User: The target is hemoglobin from Alphaproteobacteria: MTSILDQIGGEEALRRLVNRFYDLVETDPRGRQILHLHFRGHGLSHVREEQFNFLSGFLGGRRYYLEKHGNMDVKTMHAHIPIRAGDADDWLALMDQAILDCGLSGPHVDRMRATFTRVAHVLVNDLPASGIPA

The starting nanobody, numbered sequentially like the target, is: QVQLVESGGGLVQAGGSLRLSCAASGFTFSIYEMAWFRRAPGKEREFVAAINSKGGSTFYTDSVKGRFTISRDHAKNTVSLQMNSLRPEDTAVYYCAAYVDEEDEGRSRNYWGQGTRVTVSA

Here is the predicted structure of the unmutated complex.
Amino acid sequence: MTSILDQIGGEEALRRLVNRFYDLVETDPRGRQILHLHFRGHGLSHVREEQFNFLSGFLGGRRYYLEKHGNMDVKTMHAHIPIRAGDADDWLALMDQAILDCGLSGPHVDRMRATFTRVAHVLVNDLPASGIPA
Amino acid sequence: QVQLVESGGGLVQAGGSLRLSCAASGFTFSIYEMAWFRRAPGKEREFVAAINSKGGSTFYTDSVKGRFTISRDHAKNTVSLQMNSLRPEDTAVYYCAAYVDEEDEGRSRNYWGQGTRVTVSA
């Protein structure tokens, strides 16, 4: 069975998608909170690499994130970070725009979007924003 | 209850071969990616090889490509690592790992064995 990753064009296509997504995150007002949640202590090139590594395995390819970190449990990795429904909506909106900008379409892309939506909603939590500037 | 039990470690001369085996129980083996990691004395754990749940895709760290072969047997619920052309640098405790994403949950499950020691003498 061909993975979603293979169907969108493999690792090269995924890298273009991730790079476009974070280009949007850097320039779109909706990206400000995403940067805050991901940029703590690391530069944006580190975030792009980590996201590529995670999404490769997530979409059925090589699990670079697991190889490097020994774990890919995204909910556990975000358990200490306040994530609101609006944050998930912003992430999904910018990812949808990146998908369009990369020219990706078709049933496999629809499945990819559905998976992103499910996971983004799972990450929403009710943690207080204590001590963390908006 | 999930168990991963490694076997096949031992002492071998450089240039020799060993075959590691990992017997899996307590979970649906066919949906898990299986992997080998290793930890050399004084070093951090490192990835060695992985095989996807269907067995069609394998991945290797660069230092073992062409020398090690990972395989899985769904009838026996085992994953194996054939290690050829062994070098002293391959000396480590080798760990079996099992991994699966829970697609709807943003969660994953991963399990580790207790390890089997491989020593490669010059």

All structures and effects on binding here are computed predictions, not measurements.

The binder's Tyr99 rests against target Arg63, Leu66 and Met72, its Asp104 forms a salt bridge with target Arg118, and its Arg109 has no steady partner. What does Tyr99→Leu/Asp104→Arg/Arg109→Glu, all in CDR3, do to complex formation?

Expert: Complex formation is predicted to be strongly disfavoured, and the binder cannot be placed reliably. Turning Asp104 positive beside the target's Arg118 may cause repulsion, but the three changes cannot be separated.

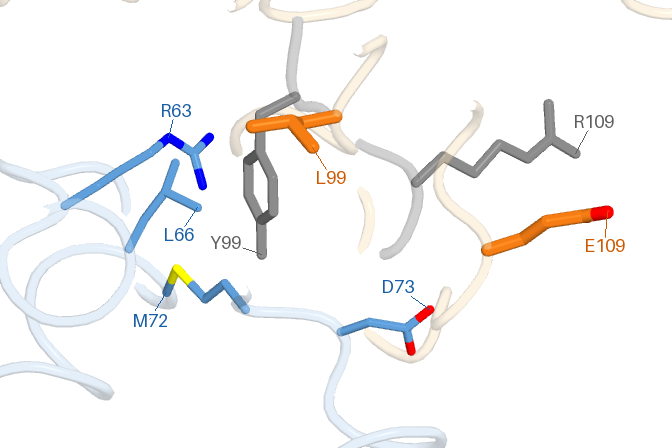
Tyr99→Leu/Arg109→Glu, with old side chains gray, new ones orange, and target Arg63, Leu66, Met72 and Asp73 blue. These views use one predicted model apiece and draw its polar contacts as dashes; the description keeps to bonds found in a majority of the models.

User: Gly106 in CDR3 makes backbone hydrogen bonds with target Val74 and Lys75. How does Gly106→Leu affect the favourability of binding?

Expert: It is predicted to go down. No dependable pose emerges to explain this, though the loop may need glycine's flexibility in this sequence context.

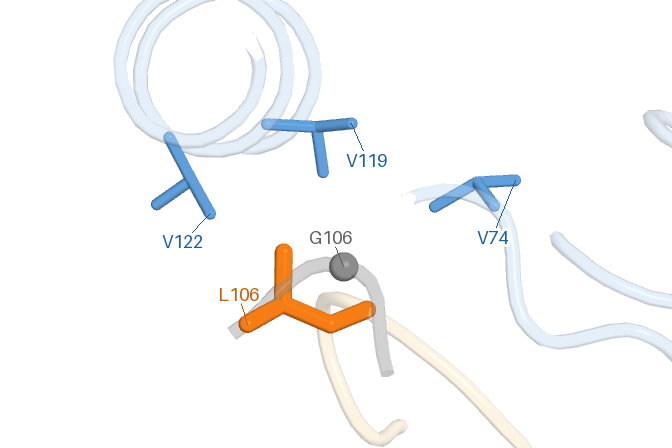
Gly106→Leu beside target Val74, Val119 and Val122.

User: Phe59 in CDR2 lies against target Arg62. Does the binder attach better after Phe59→Val/Asp104→Tyr/Gly106→Asn, which also replaces the partners of target Arg118, Val74 and Lys75?

Expert: No, it is predicted to attach far less well, with no trustworthy placement. Losing the aromatic ring, the charge or the glycine could each contribute.

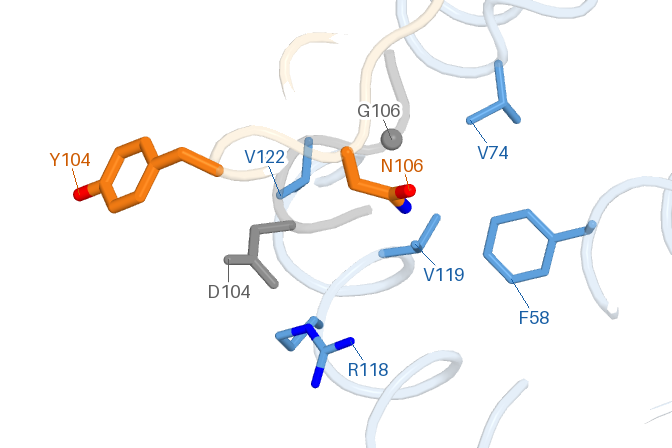
Gly106→Asn/Asp104→Tyr laid onto the earlier pose, near target Phe58, Val74, Arg118, Val119 and Val122.

User: In CDR3, Glu105 grazes target Val122, Asn110 hydrogen-bonds to the backbone of target Gly70, and Asp104 pairs with target Arg118. Does Asp104→Arg/Glu105→Arg/Asn110→Ser cost us anything?

Expert: Yes, much of the predicted binding is lost, and the pose is unresolved. Swapping two acids for arginines plausibly suits the surroundings of target Arg118 poorly, although no change is isolated.

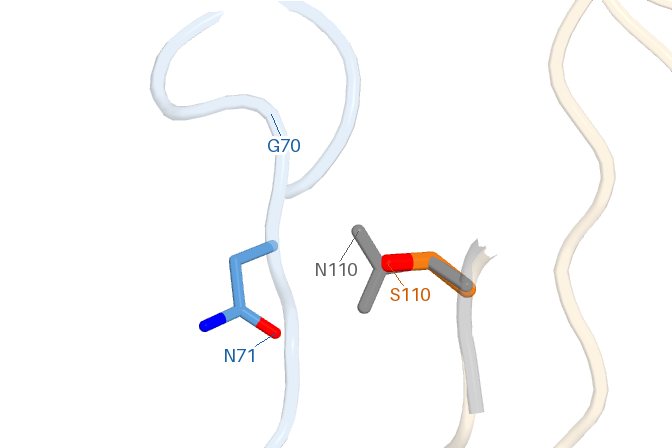
Asn110→Ser laid onto the earlier pose, with target Gly70 and Asn71.

User: Ser108 in CDR3 touches and hydrogen-bonds with target Asp73. What is the expected effect of Ser108→Gln?

Expert: It is expected to diminish binding. The new contacts are uncertain, but the longer glutamine may not fit where serine's short hydroxyl reaches the target backbone.

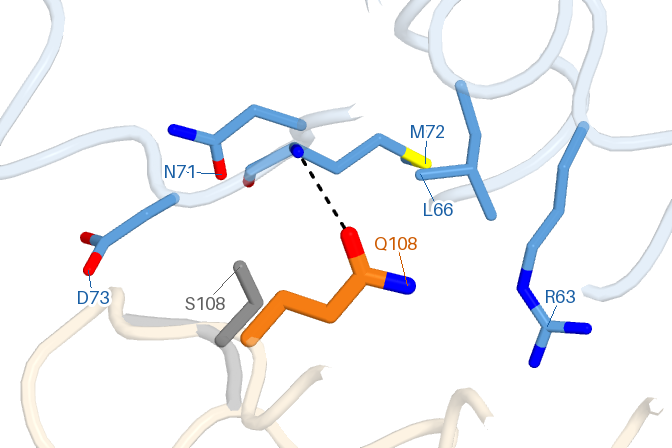
Ser108→Gln among target Arg63, Leu66, Asn71, Met72 and Asp73.

User: If the binder carried Gly106→Lys, at its backbone link to target Val74 and Lys75, would binding get stronger?

Expert: No, it is predicted to weaken greatly, leaving no reliable pose. The target offers valines here, probably poor company for a charged side chain.

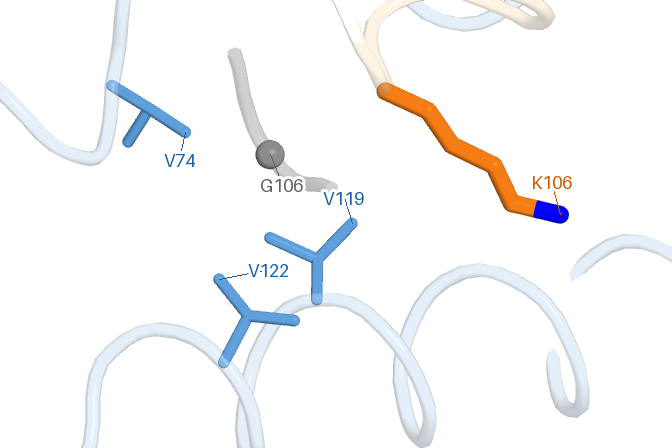
Gly106→Lys laid onto the earlier pose, facing target Val74, Val119 and Val122.

User: What does the opposite charge at that link, Gly106→Asp, do to complex formation?

Expert: It is predicted to be strongly disfavoured, again without a settled pose. Both charges fare worse than leucine, suggesting a penalty for burying charge against the valines. The starting design remains the incumbent.

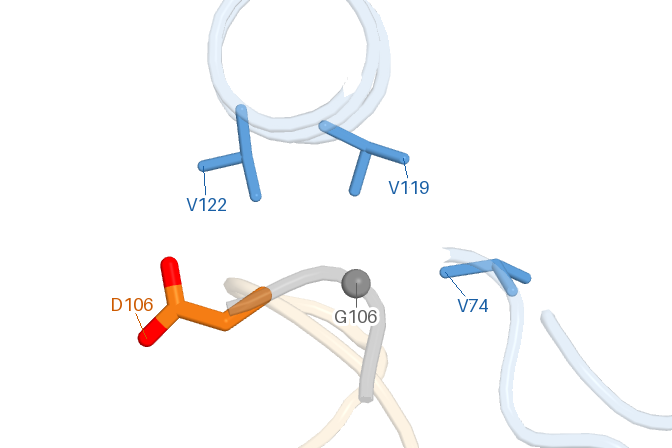
Gly106→Asp near target Val74, Val119 and Val122.

User: Asn52 in CDR2 has no steady contact, while the binder's Gly106 bonds to target Val74 and Lys75, and its Asn110 to target Gly70. How does Asn52→Arg/Gly106→Leu/Asn110→Leu affect the favourability of binding?

Expert: It is predicted to go up, and this design becomes the incumbent. In a shifted pose, Arg52 hydrogen-bonds to the backbone of target Gly60. Leu106 keeps the backbone bond to target Val74 and nestles against Val119 and Val122, while Leu110 pairs its backbone with target Gly70. Framework Phe47 gains target Arg62, but the binder's Arg107 leaves target Lys75 and its Ser108 loses contacts with target Asp73.

Leucine suits the valine patch chemically, yet alone it lowers predicted binding. One or both companion changes therefore seem necessary, perhaps to favour a pose that accommodates it.

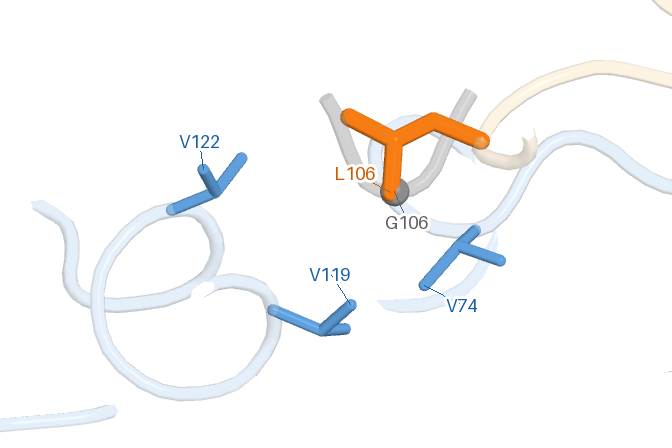
Gly106→Leu with target Val74, Val119 and Val122.

User: Now Glu33 in CDR1 forms a salt bridge with target Arg63, the binder's Tyr99 leans on that arginine, and its Arg109 touches target Asn71. Does Glu33→Leu/Tyr99→Leu/Arg109→Gln cost anything?

Expert: Yes, predicted binding drops. Both leucines touch target Arg63 and Leu99 reaches Met72, but the salt bridge is gone and Gln109 has no steady partner. The pose moves: framework Phe37 gains target Leu66 and Gly70, while the binder's Phe47 leaves target Arg62 and its Leu106 loses the bond to target Val74. The missing charge pair is one plausible cause among several.

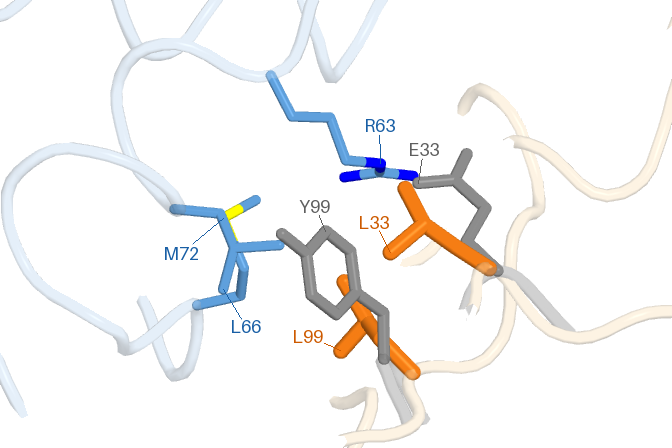
Tyr99→Leu/Glu33→Leu near target Arg63, Leu66 and Met72, with the old binder laid onto the new pose.

User: What is the expected effect of Glu33→Asp, which shortens the acid paired with target Arg63?

Expert: It is expected to enhance binding, and it joins the incumbent. The salt bridge persists, and target Arg63 now also touches the binder's Arg52 and hydrogen-bonds with its Ser108. The shorter acid may let Arg63 settle closer among these partners.

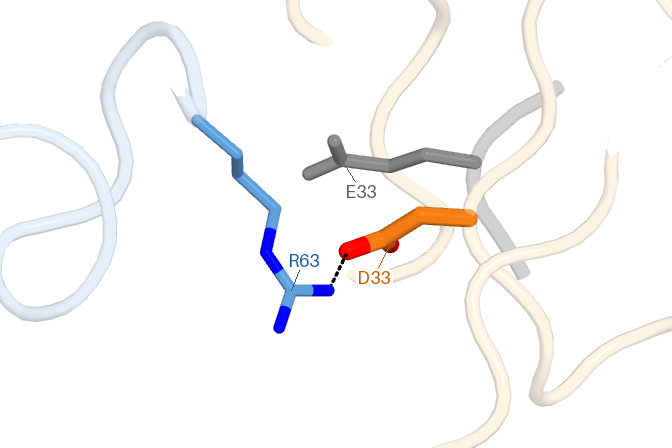
Glu33→Asp beside target Arg63.

User: The binder's Asp104 touches target Arg118 and forms a salt bridge with it. Would Asp104→Glu strengthen binding?

Expert: No, predicted binding stays about the same, so Asp104 is kept. Glu104 loses the bridge and only brushes target Lys75. The binder's Glu105 leaves target Phe58, while its Ser108 gains target Met72. This bridge appears dispensable here, perhaps because water can satisfy both charges.

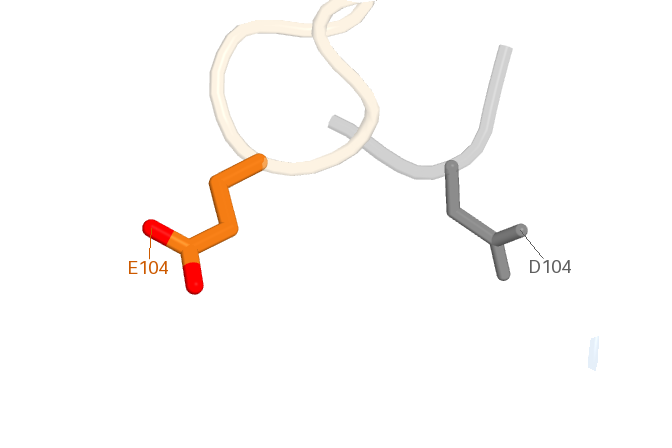
Asp104→Glu, with the old binder laid onto the new pose and no target residue near enough to draw.

User: Arg107 in CDR3 lies against target Asp73 in a salt bridge. Predict the outcome of Arg107→Lys.

Expert: It is predicted to leave complex formation essentially unaffected, and the incumbent stays. Lysine still touches Asp73 without the bridge, suggesting that this pairing adds little.

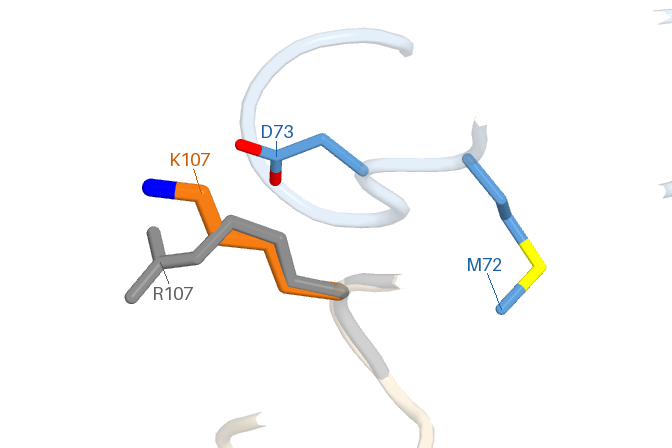
Arg107→Lys with target Met72 and Asp73.

User: The binder's Arg52 hydrogen-bonds to the backbone of target Gly57 and Gly61 and touches Gly60 and Arg63. Its Tyr99 contacts target Arg63 and Leu66, and its Leu110 bonds to target Gly70. How does Arg52→Glu/Tyr99→Phe/Leu110→Ile affect the favourability of binding?

Expert: It is predicted to fall sharply. Glu52 scarcely reaches target Gly60, Phe99 keeps only target Arg63, and the binder's Ser108 loses its bond to that arginine. Ile110 retains the backbone bond and adds target Leu66. Position 52 is a likely but unproven cause: arginine can donate hydrogen bonds to the glycine-rich stretch's carbonyls, whereas glutamate cannot.

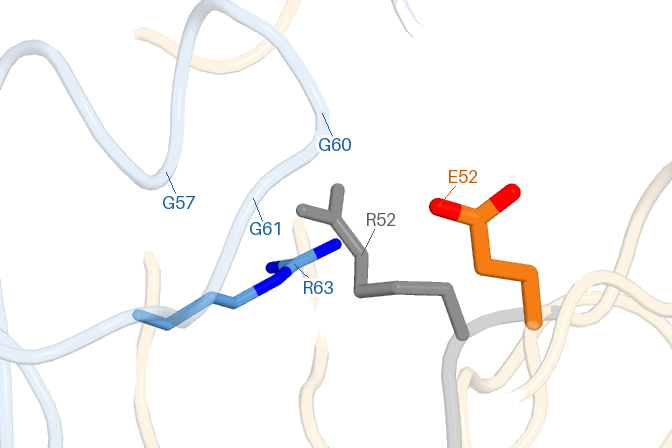
Arg52→Glu near target Gly57, Gly60, Gly61 and Arg63.

User: In CDR3, Tyr99 touches target Arg63 and Leu66, Asp101 forms a salt bridge with that arginine, and Leu106 covers the target's three valines. Does the binder attach better after Tyr99→Ala/Asp101→Tyr/Leu106→Phe?

Expert: No, it is predicted to attach less well. Ala99 hardly reaches its old partners, Tyr101 lies on target Phe58 and Met72, and Phe106 keeps the valines while adding target Phe58 and Arg118. The binder's Glu103 replaces Asp104 in pairing with Arg118, and its Glu105 leaves Phe58. The added aromatic contacts may not repay the looser hold on target Arg63.

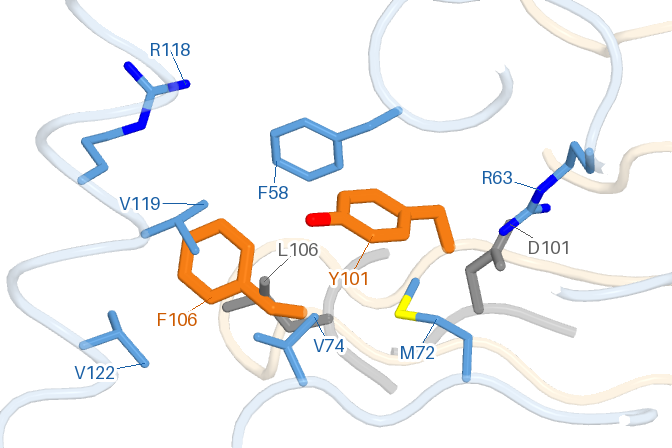
Leu106→Phe/Asp101→Tyr among target Phe58, Arg63, Met72, Val74, Arg118, Val119 and Val122.

User: The binder's Glu105 rests on target Phe58. Does Glu105→Val cost anything?

Expert: Yes, some predicted binding is lost. Valine still touches Phe58, so the contacts do not explain the decline.

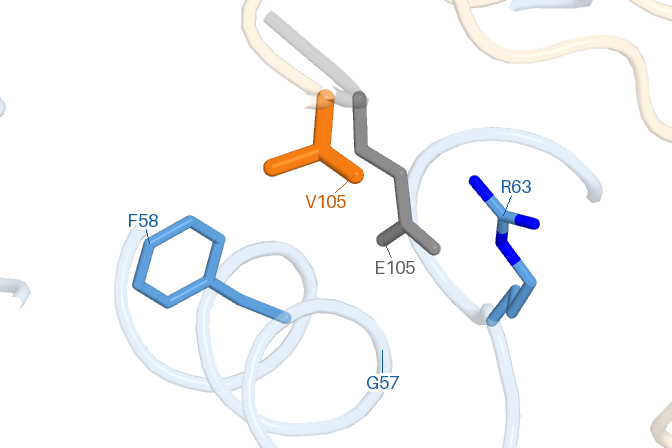
Glu105→Val with target Gly57, Phe58 and Arg63.

User: The binder's Leu110 pairs its backbone with target Gly70. What is the expected effect of Leu110→Ser?

Expert: It is expected to have little effect, so Leu110 stays. Serine hydrogen-bonds with target Gly70 and Asn71. The binder's Ser108 gains target Met72, while its Tyr99 and Arg109 lose target Arg63 and Asn71, respectively. Leucine's side chain thus seems unnecessary here.

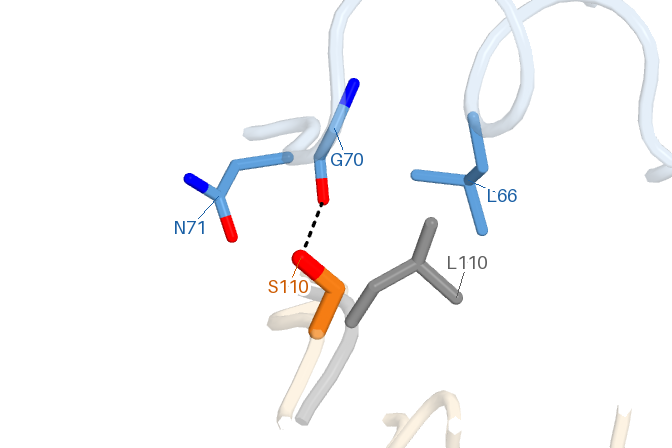
Leu110→Ser beside target Leu66, Gly70 and Asn71.

User: Gly56 in CDR2 has no steady contact, while the binder's Leu106 sits on the target valines and its Leu110 bonds to target Gly70. Would Gly56→Glu/Leu106→Phe/Leu110→Tyr strengthen binding?

Expert: No, it is predicted to weaken greatly. Glu56 finds no partner, Phe106 keeps most of leucine's contacts, and Tyr110 lies against target Leu66 and Gly70 without the backbone bond. The binder's Glu105 gains target Thr115 and Arg118, but its Ser108 loses the bond to target Arg63 and its Lys65 approaches the like-charged target Arg62. The two larger rings may displace CDR3, though no single change can be blamed.

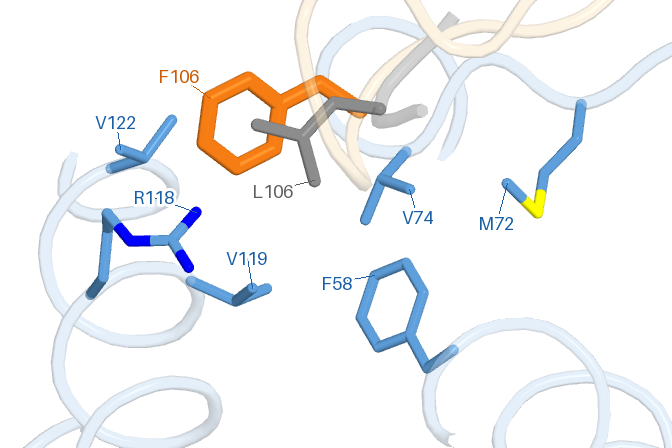
Leu106→Phe with target Phe58, Met72, Val74, Arg118, Val119 and Val122.

User: Which design is best overall?

Expert: The incumbent, carrying Glu33→Asp/Asn52→Arg/Gly106→Leu/Asn110→Leu, is predicted to bind far better than the start, with moderate confidence in its interface. Its sequence is: QVQLVESGGGLVQAGGSLRLSCAASGFTFSIYDMAWFRRAPGKEREFVAAIRSKGGSTFYTDSVKGRFTISRDHAKNTVSLQMNSLRPEDTAVYYCAAYVDEEDELRSRLYWGQGTRVTVSA

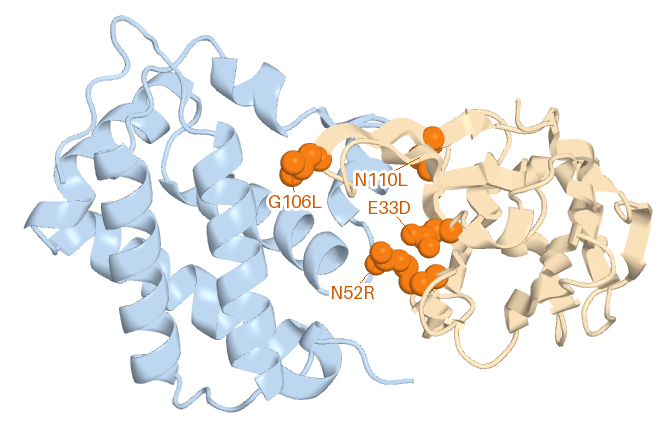
The whole final complex, with the target pale blue, the binder pale orange and side chains that differ from the start as orange spheres.

User: What does this target want from a binder?

Expert: The predictions favour surrounding target Arg63 with binder acids at 33 and 101, preferably aspartate at 33, alongside Tyr99 and a small polar Ser108. They also favour a long hydrogen-bond donor, Arg52, at the target's Gly57 to Gly61 backbone, together with a hydrophobic Leu106 on target Val74, Val119 and Val122. Those two are supported only in combination. The binder's aromatic Phe37, Phe47 and Phe59 cover target Arg62 and Glu67, though none is tested alone.

Binder position 110 accepts leucine or serine, both bonding to target Gly70, while 104 tolerates glutamate and 107 lysine. The predictions argue against charge at 106, glutamine at 108 and valine at 105. Less certainly, because the changes come in groups, they disfavour removing the acids around target Arg63, glutamate at 52, arginine at 104, and aromatic rings at 106 or 110.